The target is a putative pterin-4-alpha-carbinolamine dehydratase from Actinomycetota: MRRGWRTRGTRSDYLSDALAVLGGWTQDGVQLKRVLLCDDSQHADLTERIKVAADTLHVRPQINRTDGHTQILLGTPDGDPITDGDVTLAARIEDAYRTVVGPH

The starting binder is a nanobody: QVKLEESGGGLVQAGRSLRLSCAASEHNLDDLSMGWFRQAPGKERESVAVIRWYSGRTSYADSVKGRFTISRDNAKKTLYLQMNSLKPEDTAVYYCAALSVSPGPTLSWGQGTQVTVSS

A model of the two together, with the target as the first chain:
């Protein structure tokens, strides 16, 4: 059953607002971007954790290693709005990053 | 599912201060990312300040940096926005928001509180 207040534009605004409250993520065109400072060992651990979470959520992040940091891109280049899965994965990535990098 | 209720808005002279409060129904604010948004007449709603779960790391819109301070008091289950050196351009309805992401993202909004800054 479709809720009337969950129109396509309203849902996109809702998810964009949720991501803004989460913090740390920027929008680059139709994709969400996060850049995390970490060493090579931390990158490998983080990548594995992200892939497990992404598989569970049926989301396909792009994960790249560049210049001492891990870059993560979420969303599709075809212009689809941010999804529930994208926001959930973003939150899971923040949890994973804290676990891997932590205050050590 | 988190109930949020803003208070502390009003009419204030430019250069003065106000403190907004947001009472939350959730028992542990550390489990939430929270923020303040504002919407002026005829404008899009914009993020003003965010405080992240656990770490308490904050971020601010450029237009309010150095003037506004977000904070929370878990014992009182209350989020605050201290607004100093208010300007007429800060006139807007201010909304409290809270995000819970377990098991999935749930964003809650307050009803809003009006802040009007006279020149």
């Amino acid at each position: 059953m479709r809720r009337g207040w969950r129109t396509r534009g309203t849902r996109s605004d809702y998810l964009s607002d949720a991501l803004a409250v989460l913090g740390g993520w920027t929008q680059d065109g139709v994709q969400l971007k996060r850049v995390l400072l970490c060493d090579d060992s931390q990158h490998a651990d983080l990548t594995e954790r992200i892939k497990v979470a992404a598989d569970t959520l049926h989301v396909r992040p792009q994960i790249n290693r560049t210049d001492g940091h891990t870059q993560i891109l979420l969303g599709t280049p075809d212009g689809d709005p941010i999804t529930d899965g994208d926001v959930t994965l973003a939150a899971r990535i923040e949890d994973a990053y804290r676990t891997v990098v932590g205050p050590h | 599912q988190v109930k949020l209720e803003e208070s502390g808005g009003g009419l204030v002279q430019a250069g003065r201060s106000l403190r907004l409060s947001c009472a939350a129904s959730e028992h542990n604010l550390d489990d939430l990312s929270m923020g303040w948004f504002r919407q002026a007449p005829g404008k899009e709603r914009e993020s003003v300040a965010v405080i992240r779960w656990y770490s308490g790391r904050t971020s601010y819109a450029d237009s309010v940096k150095g003037r506004f301070t977000i904070s929370r008091d878990n014992a009182k289950k209350t989020l605050y926005l201290q607004m100093n050196s208010l300007k007429p351009e800060d006139t807007a309805v201010y909304y409290c928001a809270a995000l819970s992401v377990s098991p999935g993202p749930t964003l809650s909004w307050g009803q809003g509180t009006q802040v009007t800054v006279s020149s």

The site is mostly helical. Target Y14, A18, V21 and L22 form a nonpolar patch under binder L99 and L107, while target V87 and A91 meet binder P105 and V101, all four binder residues belonging to the CDR3 loop. Framework R45 forms a salt bridge with target D17, and CDR2 faces a charged region that includes target D95 and R98.

Numbering runs sequentially along each chain, without an antibody scheme. All structures and outcomes here are computed rather than measured. Each trial modifies the baseline, the best design so far.

## Trial 1: Positions 54 and 107

The binder takes Y to R at position 54 in CDR2 and L to Y at position 107. Y54 rests on target R98; L107 touches target Y14, D17, A18 and V21, with a backbone hydrogen bond to Y14. Predicted affinity is far lower, and no reliable pose emerges. Repulsion from R98 or crowding by the new tyrosine could be responsible.

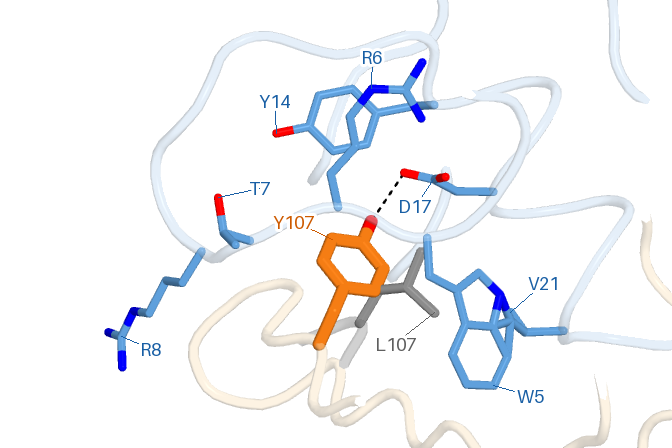
L to Y at position 107 near target Y14, D17 and V21, with the old side chain gray, the new orange and target residues blue. Throughout, dashed lines are the polar contacts of just the one model drawn; the text counts only contacts that most of the models share.

## Trial 2: Positions 53 and 107

W to E at position 53, a CDR2 residue grazing target A91 and R98, accompanies L to M at position 107 on the nonpolar patch. Predicted affinity is essentially unchanged, so the baseline stays. E53 lies near the like-charged target D95, while M107 keeps leucine's packing partners without the hydrogen bond.

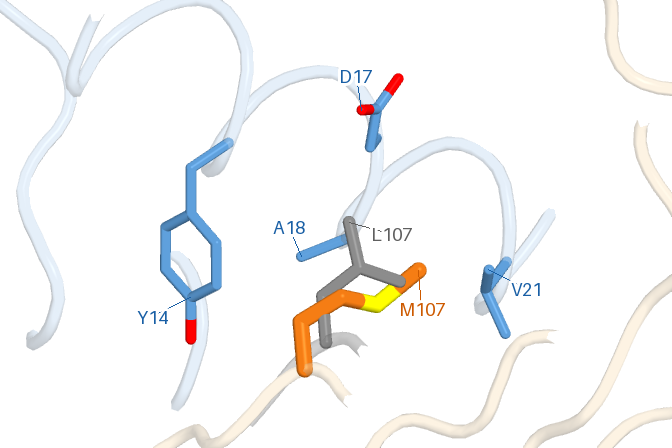
L to M at position 107, with target Y14, D17, A18 and V21.

## Trial 3: Positions 53 and 106

W to R at position 53 joins T to S at position 106, where CDR3 brushes target Y14. The pair leaves predicted affinity about level and is not kept. R53 gains a salt bridge to target D95 and S106 a backbone hydrogen bond to Y14. Such bonds may only repay the cost of displacing water.

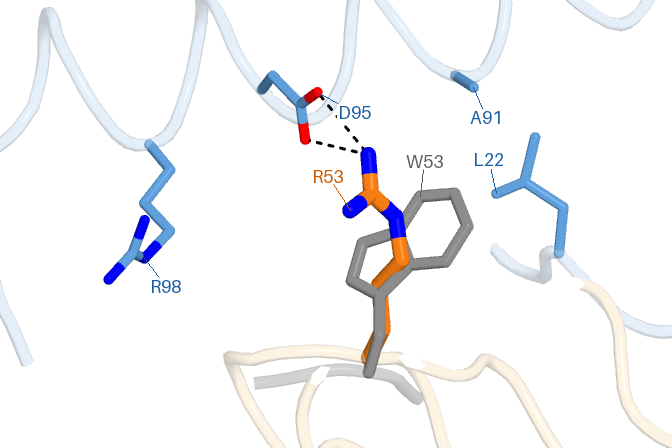
W to R at position 53, with target A91, D95 and R98.

## Trial 4: Position 99

L to P at position 99 replaces a side chain lying against target A18, V21 and L22. This is predicted to destabilize the complex severely, leaving no dependable pose. Proline probably sacrifices nonpolar packing and may also distort CDR3.

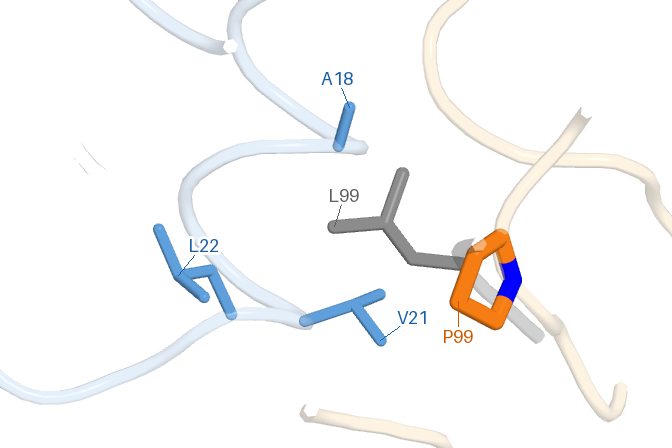
L to P at position 99, overlaid on the baseline pose with target A18, V21 and L22.

## Trial 5: Positions 53 and 105

W to R at position 53 returns with P to F at position 105, where proline touches target V87. Predicted affinity is higher, and this becomes the baseline. R53 pairs with target D95, and F105 spans target Y14, L15, A18, D84 and V87. Since R53 brought no net gain in trial 3, the added packing is the likelier cause, though it is not isolated.

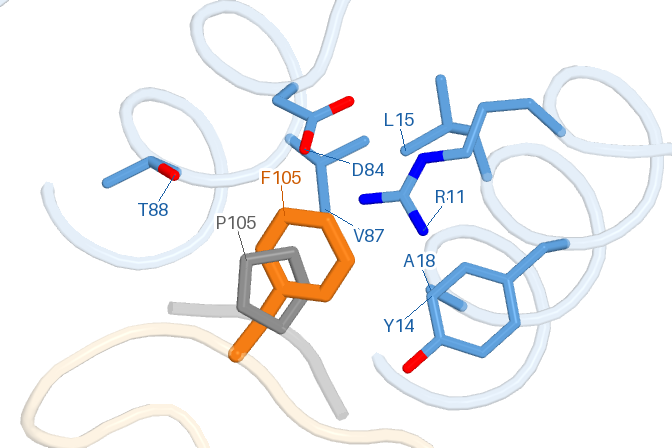
P to F at position 105, with target Y14, L15, D84 and V87.

## Trial 6: Positions 35 and 101

The substitutions are G to R at position 35, where CDR1 skims target V21, and V to F at position 101, against target A91. Predicted affinity falls sharply, and the binder cannot be placed confidently. Either larger side chain may lack room.

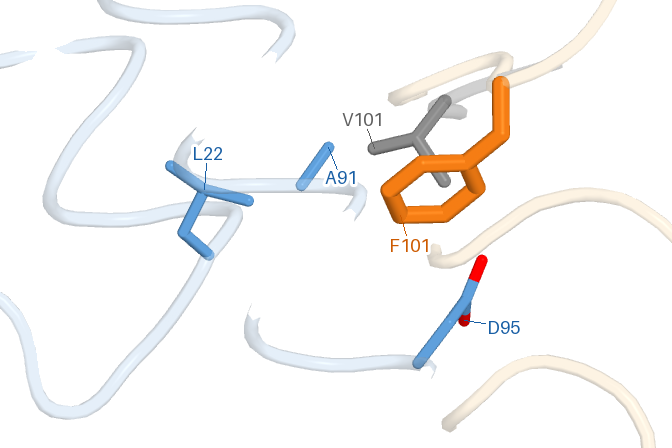
V to F at position 101, with target L22, A91 and D95.

## Trial 7: Positions 105 and 107

F to G at position 105 and L to F at position 107 alter two residues covering target Y14 and A18. Together they are predicted to destabilize the complex greatly. No clear pose results; glycine removes packing surface, and a rigid ring may fit poorly in leucine's place.

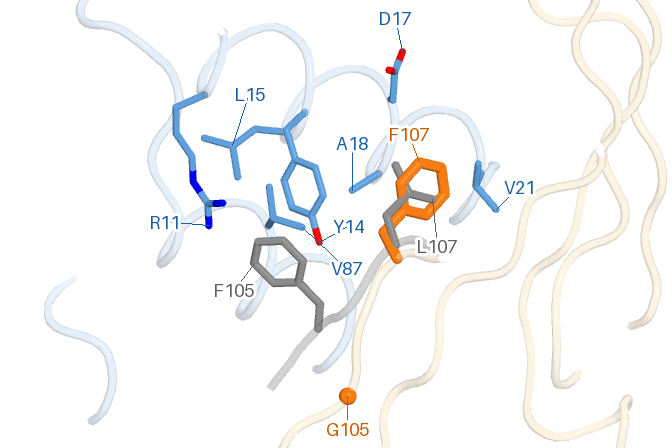
F to G at position 105 and L to F at position 107, overlaid on the baseline pose with target Y14, A18 and V87.

## Trial 8: Positions 52 and 107

R to Y at position 52 removes a CDR2 charge near target R34, while L to I at position 107 reshapes a contact with the nonpolar patch. Predicted affinity is much lower, with the pose uncertain. Tyrosine's ring or isoleucine's branching next to the backbone might disturb the fit.

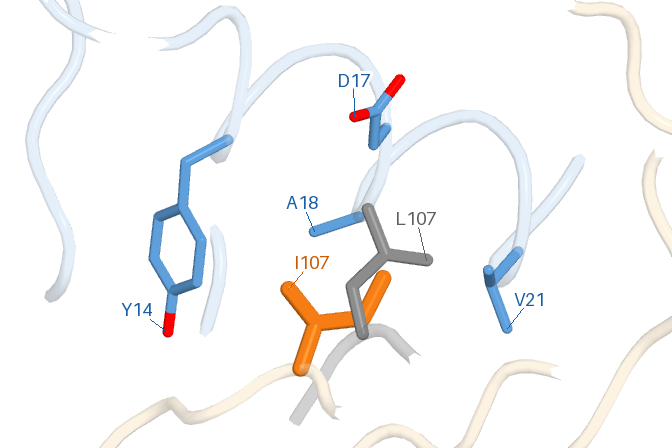
L to I at position 107, with target Y14, D17, A18 and V21.

## Trial 9: Positions 30 and 52

D to N at position 30, a CDR1 residue without lasting target contact, accompanies R to A at position 52, near target R34. The pair is predicted to stabilize the complex and is carried forward. Neither new residue contacts the target steadily. Alanine plausibly relieves repulsion between the arginines without introducing a bulky ring, although N30 may contribute.

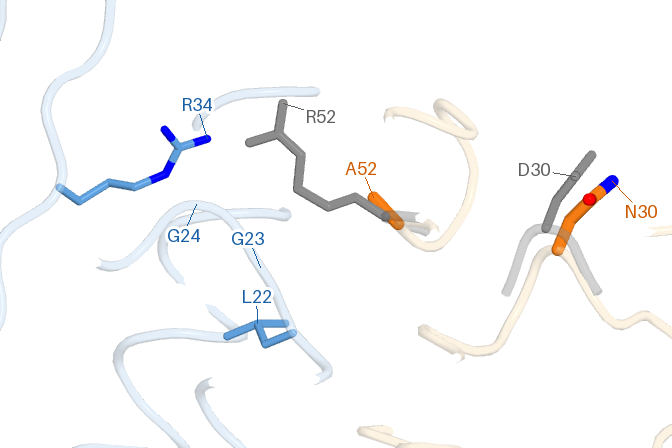
R to A at position 52 and D to N at position 30, with target L22, G23 and R34.

## Trial 10: Positions 33 and 107

S to R at position 33 changes a CDR1 contact with target V21, and L to H at position 107 changes one with target Y14, D17 and A18. Predicted affinity drops steeply, and no convincing pose remains. Large polar groups probably suit this mostly nonpolar surface badly.

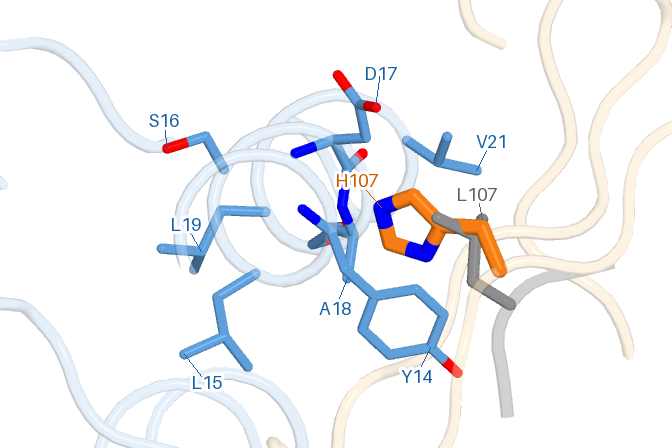
L to H at position 107, overlaid on the baseline pose with target Y14, D17 and A18.

## Trial 11: Positions 97 and 105

CDR3 takes A to R at position 97, which grazes target V21, and F to T at position 105, whose ring reaches from target Y14 to T88. The result is a far lower predicted affinity. R97 still only grazes V21, T105 retains just target V87, and framework W109 loses target D17. Lost packing or the awkward placement of a charge could explain it.

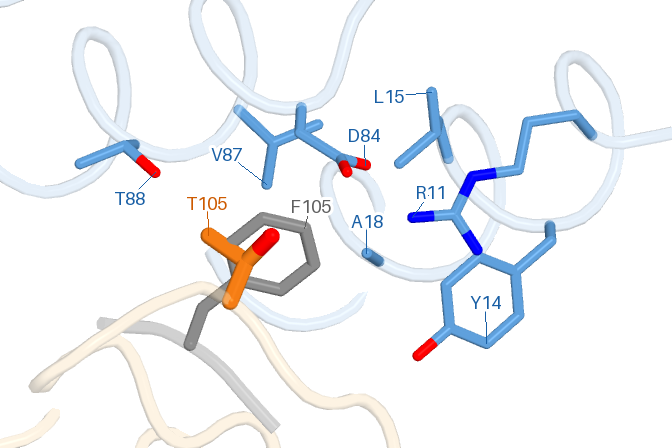
F to T at position 105, with target Y14, D84, V87 and T88.

## Trial 12: Positions 105 and 107

F to T at position 105 now comes with L to W at position 107, both beside target Y14 and A18. This is predicted to destabilize the complex strongly. With no trustworthy pose, reduced packing at 105 and crowding at 107 remain conjectures.

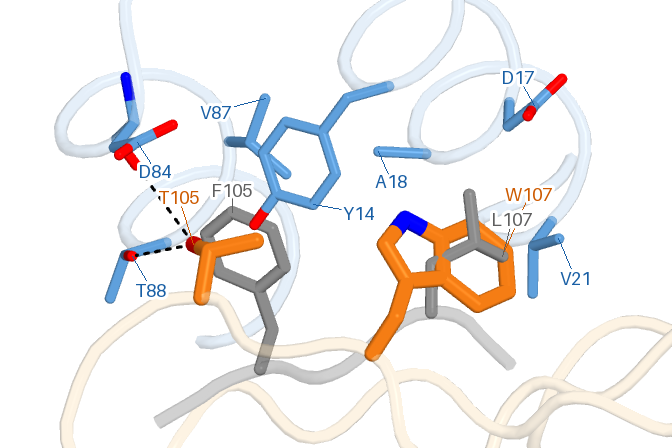
F to T at position 105 and L to W at position 107, with target Y14, A18 and V87.

## Trial 13: Positions 34 and 53

M to R at position 34, where CDR1 brushes target V21, joins R to D at position 53, which pairs with target D95 and lies near target R98. Predicted affinity is far lower. Binder R34 still brushes V21, D53 has no steady partner, and framework R45 loses its packing against target W5. Because glutamate at 53 was tolerated in trial 2, the lost salt bridge may not be the whole explanation; arginine at 34 could disturb the nanobody's core.

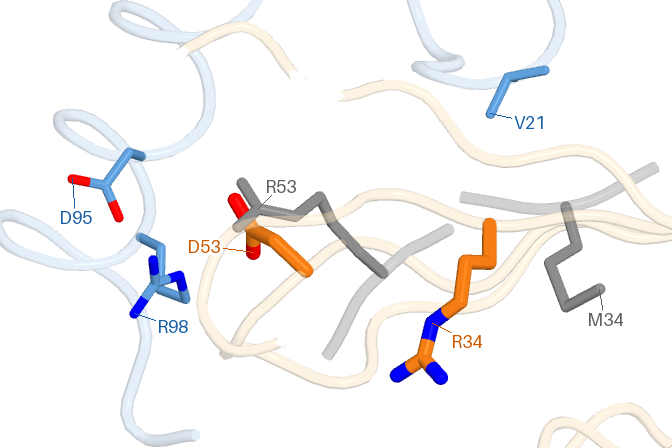
R to D at position 53 and M to R at position 34, with target V21, D95 and R98.

## Trial 14: Position 107

L to W at position 107 is made alone, against target Y14, D17 and A18. It suffices to lower predicted affinity drastically, and the pose is unresolved. Tryptophan is probably too large for this space.

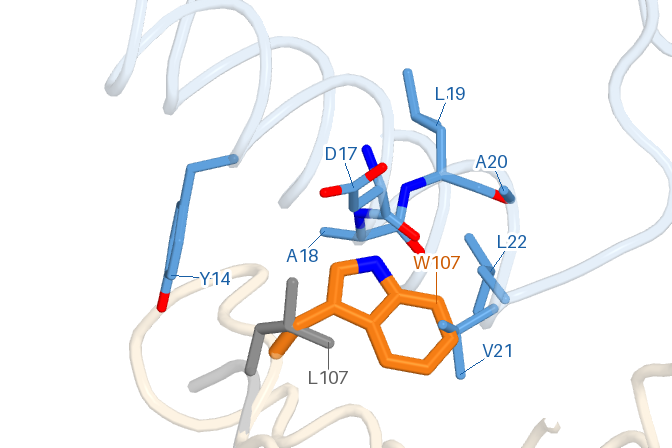
L to W at position 107, overlaid on the baseline pose with target Y14, D17 and A18.

## Trial 15: Positions 57 and 107

R to L at position 57, in CDR2 near target R34, accompanies L to M at position 107 on the nonpolar patch. The pair is predicted to destabilize the complex greatly. L57 finds no steady contact; M107 adds target V21 but loses the hydrogen bond to target Y14. Methionine's tolerance in trial 2 casts suspicion on L57, but the baseline differs and the contacts do not settle it.

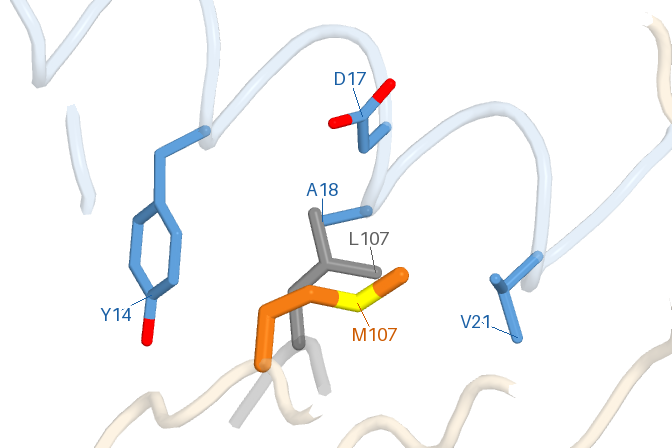
L to M at position 107, with target Y14, D17, A18 and V21.

## Trial 16: Positions 57 and 107

R to K at position 57 preserves the charge near target R34, while L to D at position 107 replaces the leucine touching target D17. Predicted affinity is much lower, without a credible pose. Burying aspartate beside another acid is a likely penalty.

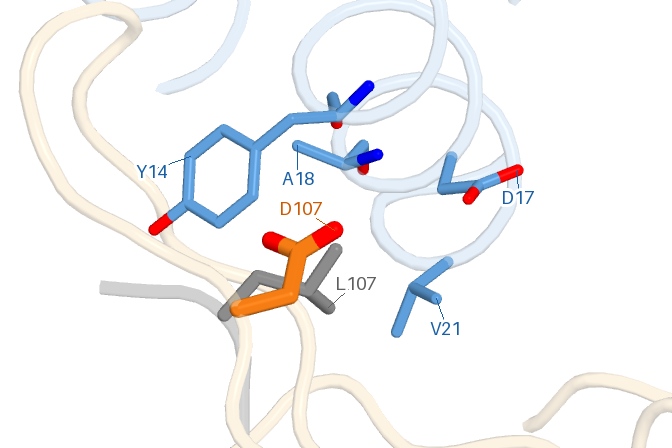
L to D at position 107, overlaid on the baseline pose with target Y14, D17 and A18.

## Trial 17: Position 105

F to L at position 105 replaces the ring contacting target Y14, L15, A18, D84, V87 and T88. Predicted affinity is higher, and leucine enters the baseline. It touches only D84 and V87. Elsewhere, binder Y54 shifts from target R98 to D95, binder S55 and R57 approach R98, and binder S33 leaves target V21. Leucine may keep enough nonpolar packing while letting the binder settle differently.

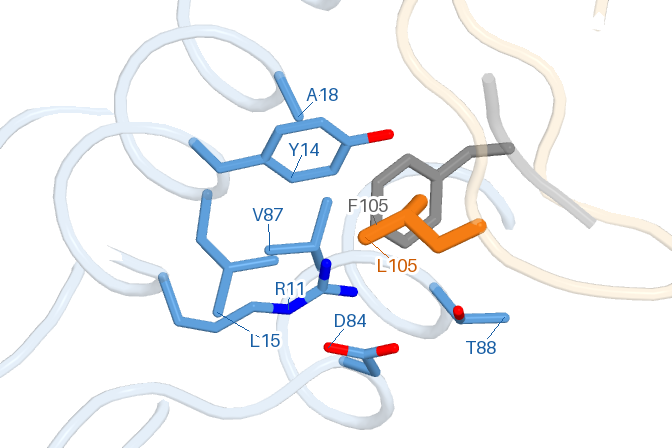
F to L at position 105, with target Y14, D84, V87 and T88.

## Trial 18: Positions 57 and 101

R to S at position 57, now against the like-charged target R98, comes with V to T at position 101, against target A91. These substitutions are predicted to stabilize the complex, and both are kept. S57 hydrogen-bonds to R98, and T101 rests on target T88. Trading repulsion for a hydrogen bond plausibly helps, but the two effects cannot be separated.

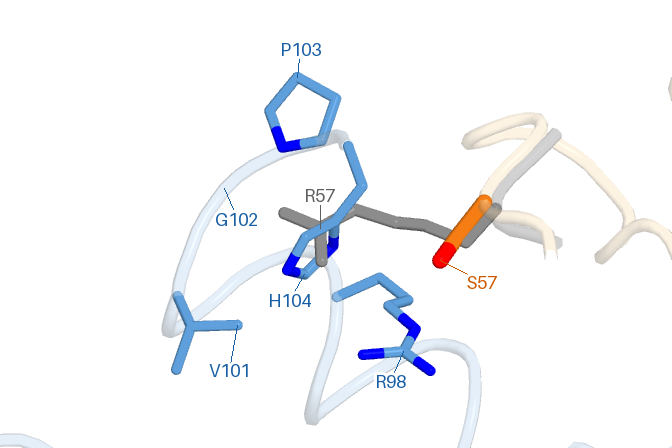
R to S at position 57, with target R98 and target residues 101 to 104.

## The final design

The best design, from trial 18, has far higher predicted affinity than the start and a confidently modelled interface: QVKLEESGGGLVQAGRSLRLSCAASEHNLNDLSMGWFRQAPGKERESVAVIARYSGSTSYADSVKGRFTISRDNAKKTLYLQMNSLKPEDTAVYYCAALSTSPGLTLSWGQGTQVTVSS

Its new residues are N30, A52, R53, S57, T101 and L105.

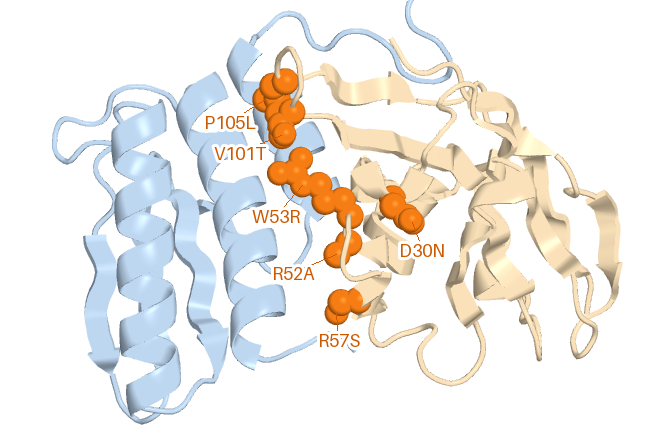
The final complex, with the target pale blue, the binder pale orange and side chains that differ from the start as orange spheres.

## What this target wants

The predictions favor medium-sized nonpolar side chains in CDR3: L99 on target A18, V21 and L22; L107 on target Y14, D17 and A18; and L105 on target D84 and V87, where leucine surpasses phenylalanine despite touching less. The framework supports them, with F37 on target A20 and V21, and R45 and W109 on target W5 and D17.

Around CDR2, they favor complementary charge and small replacements for repelled arginines: R53 opposite target D95, alanine at 52, and serine at 57 beside target R98. These, like threonine at 101, arrive in paired substitutions, so their individual value is uncertain.

The predictions argue most directly against proline at binder position 99 and tryptophan at 107. Paired trials also caution against other aromatic or charged residues at 107, glycine or threonine at 105, and arginine at 33, 34, 35 or 97, all close to target V21.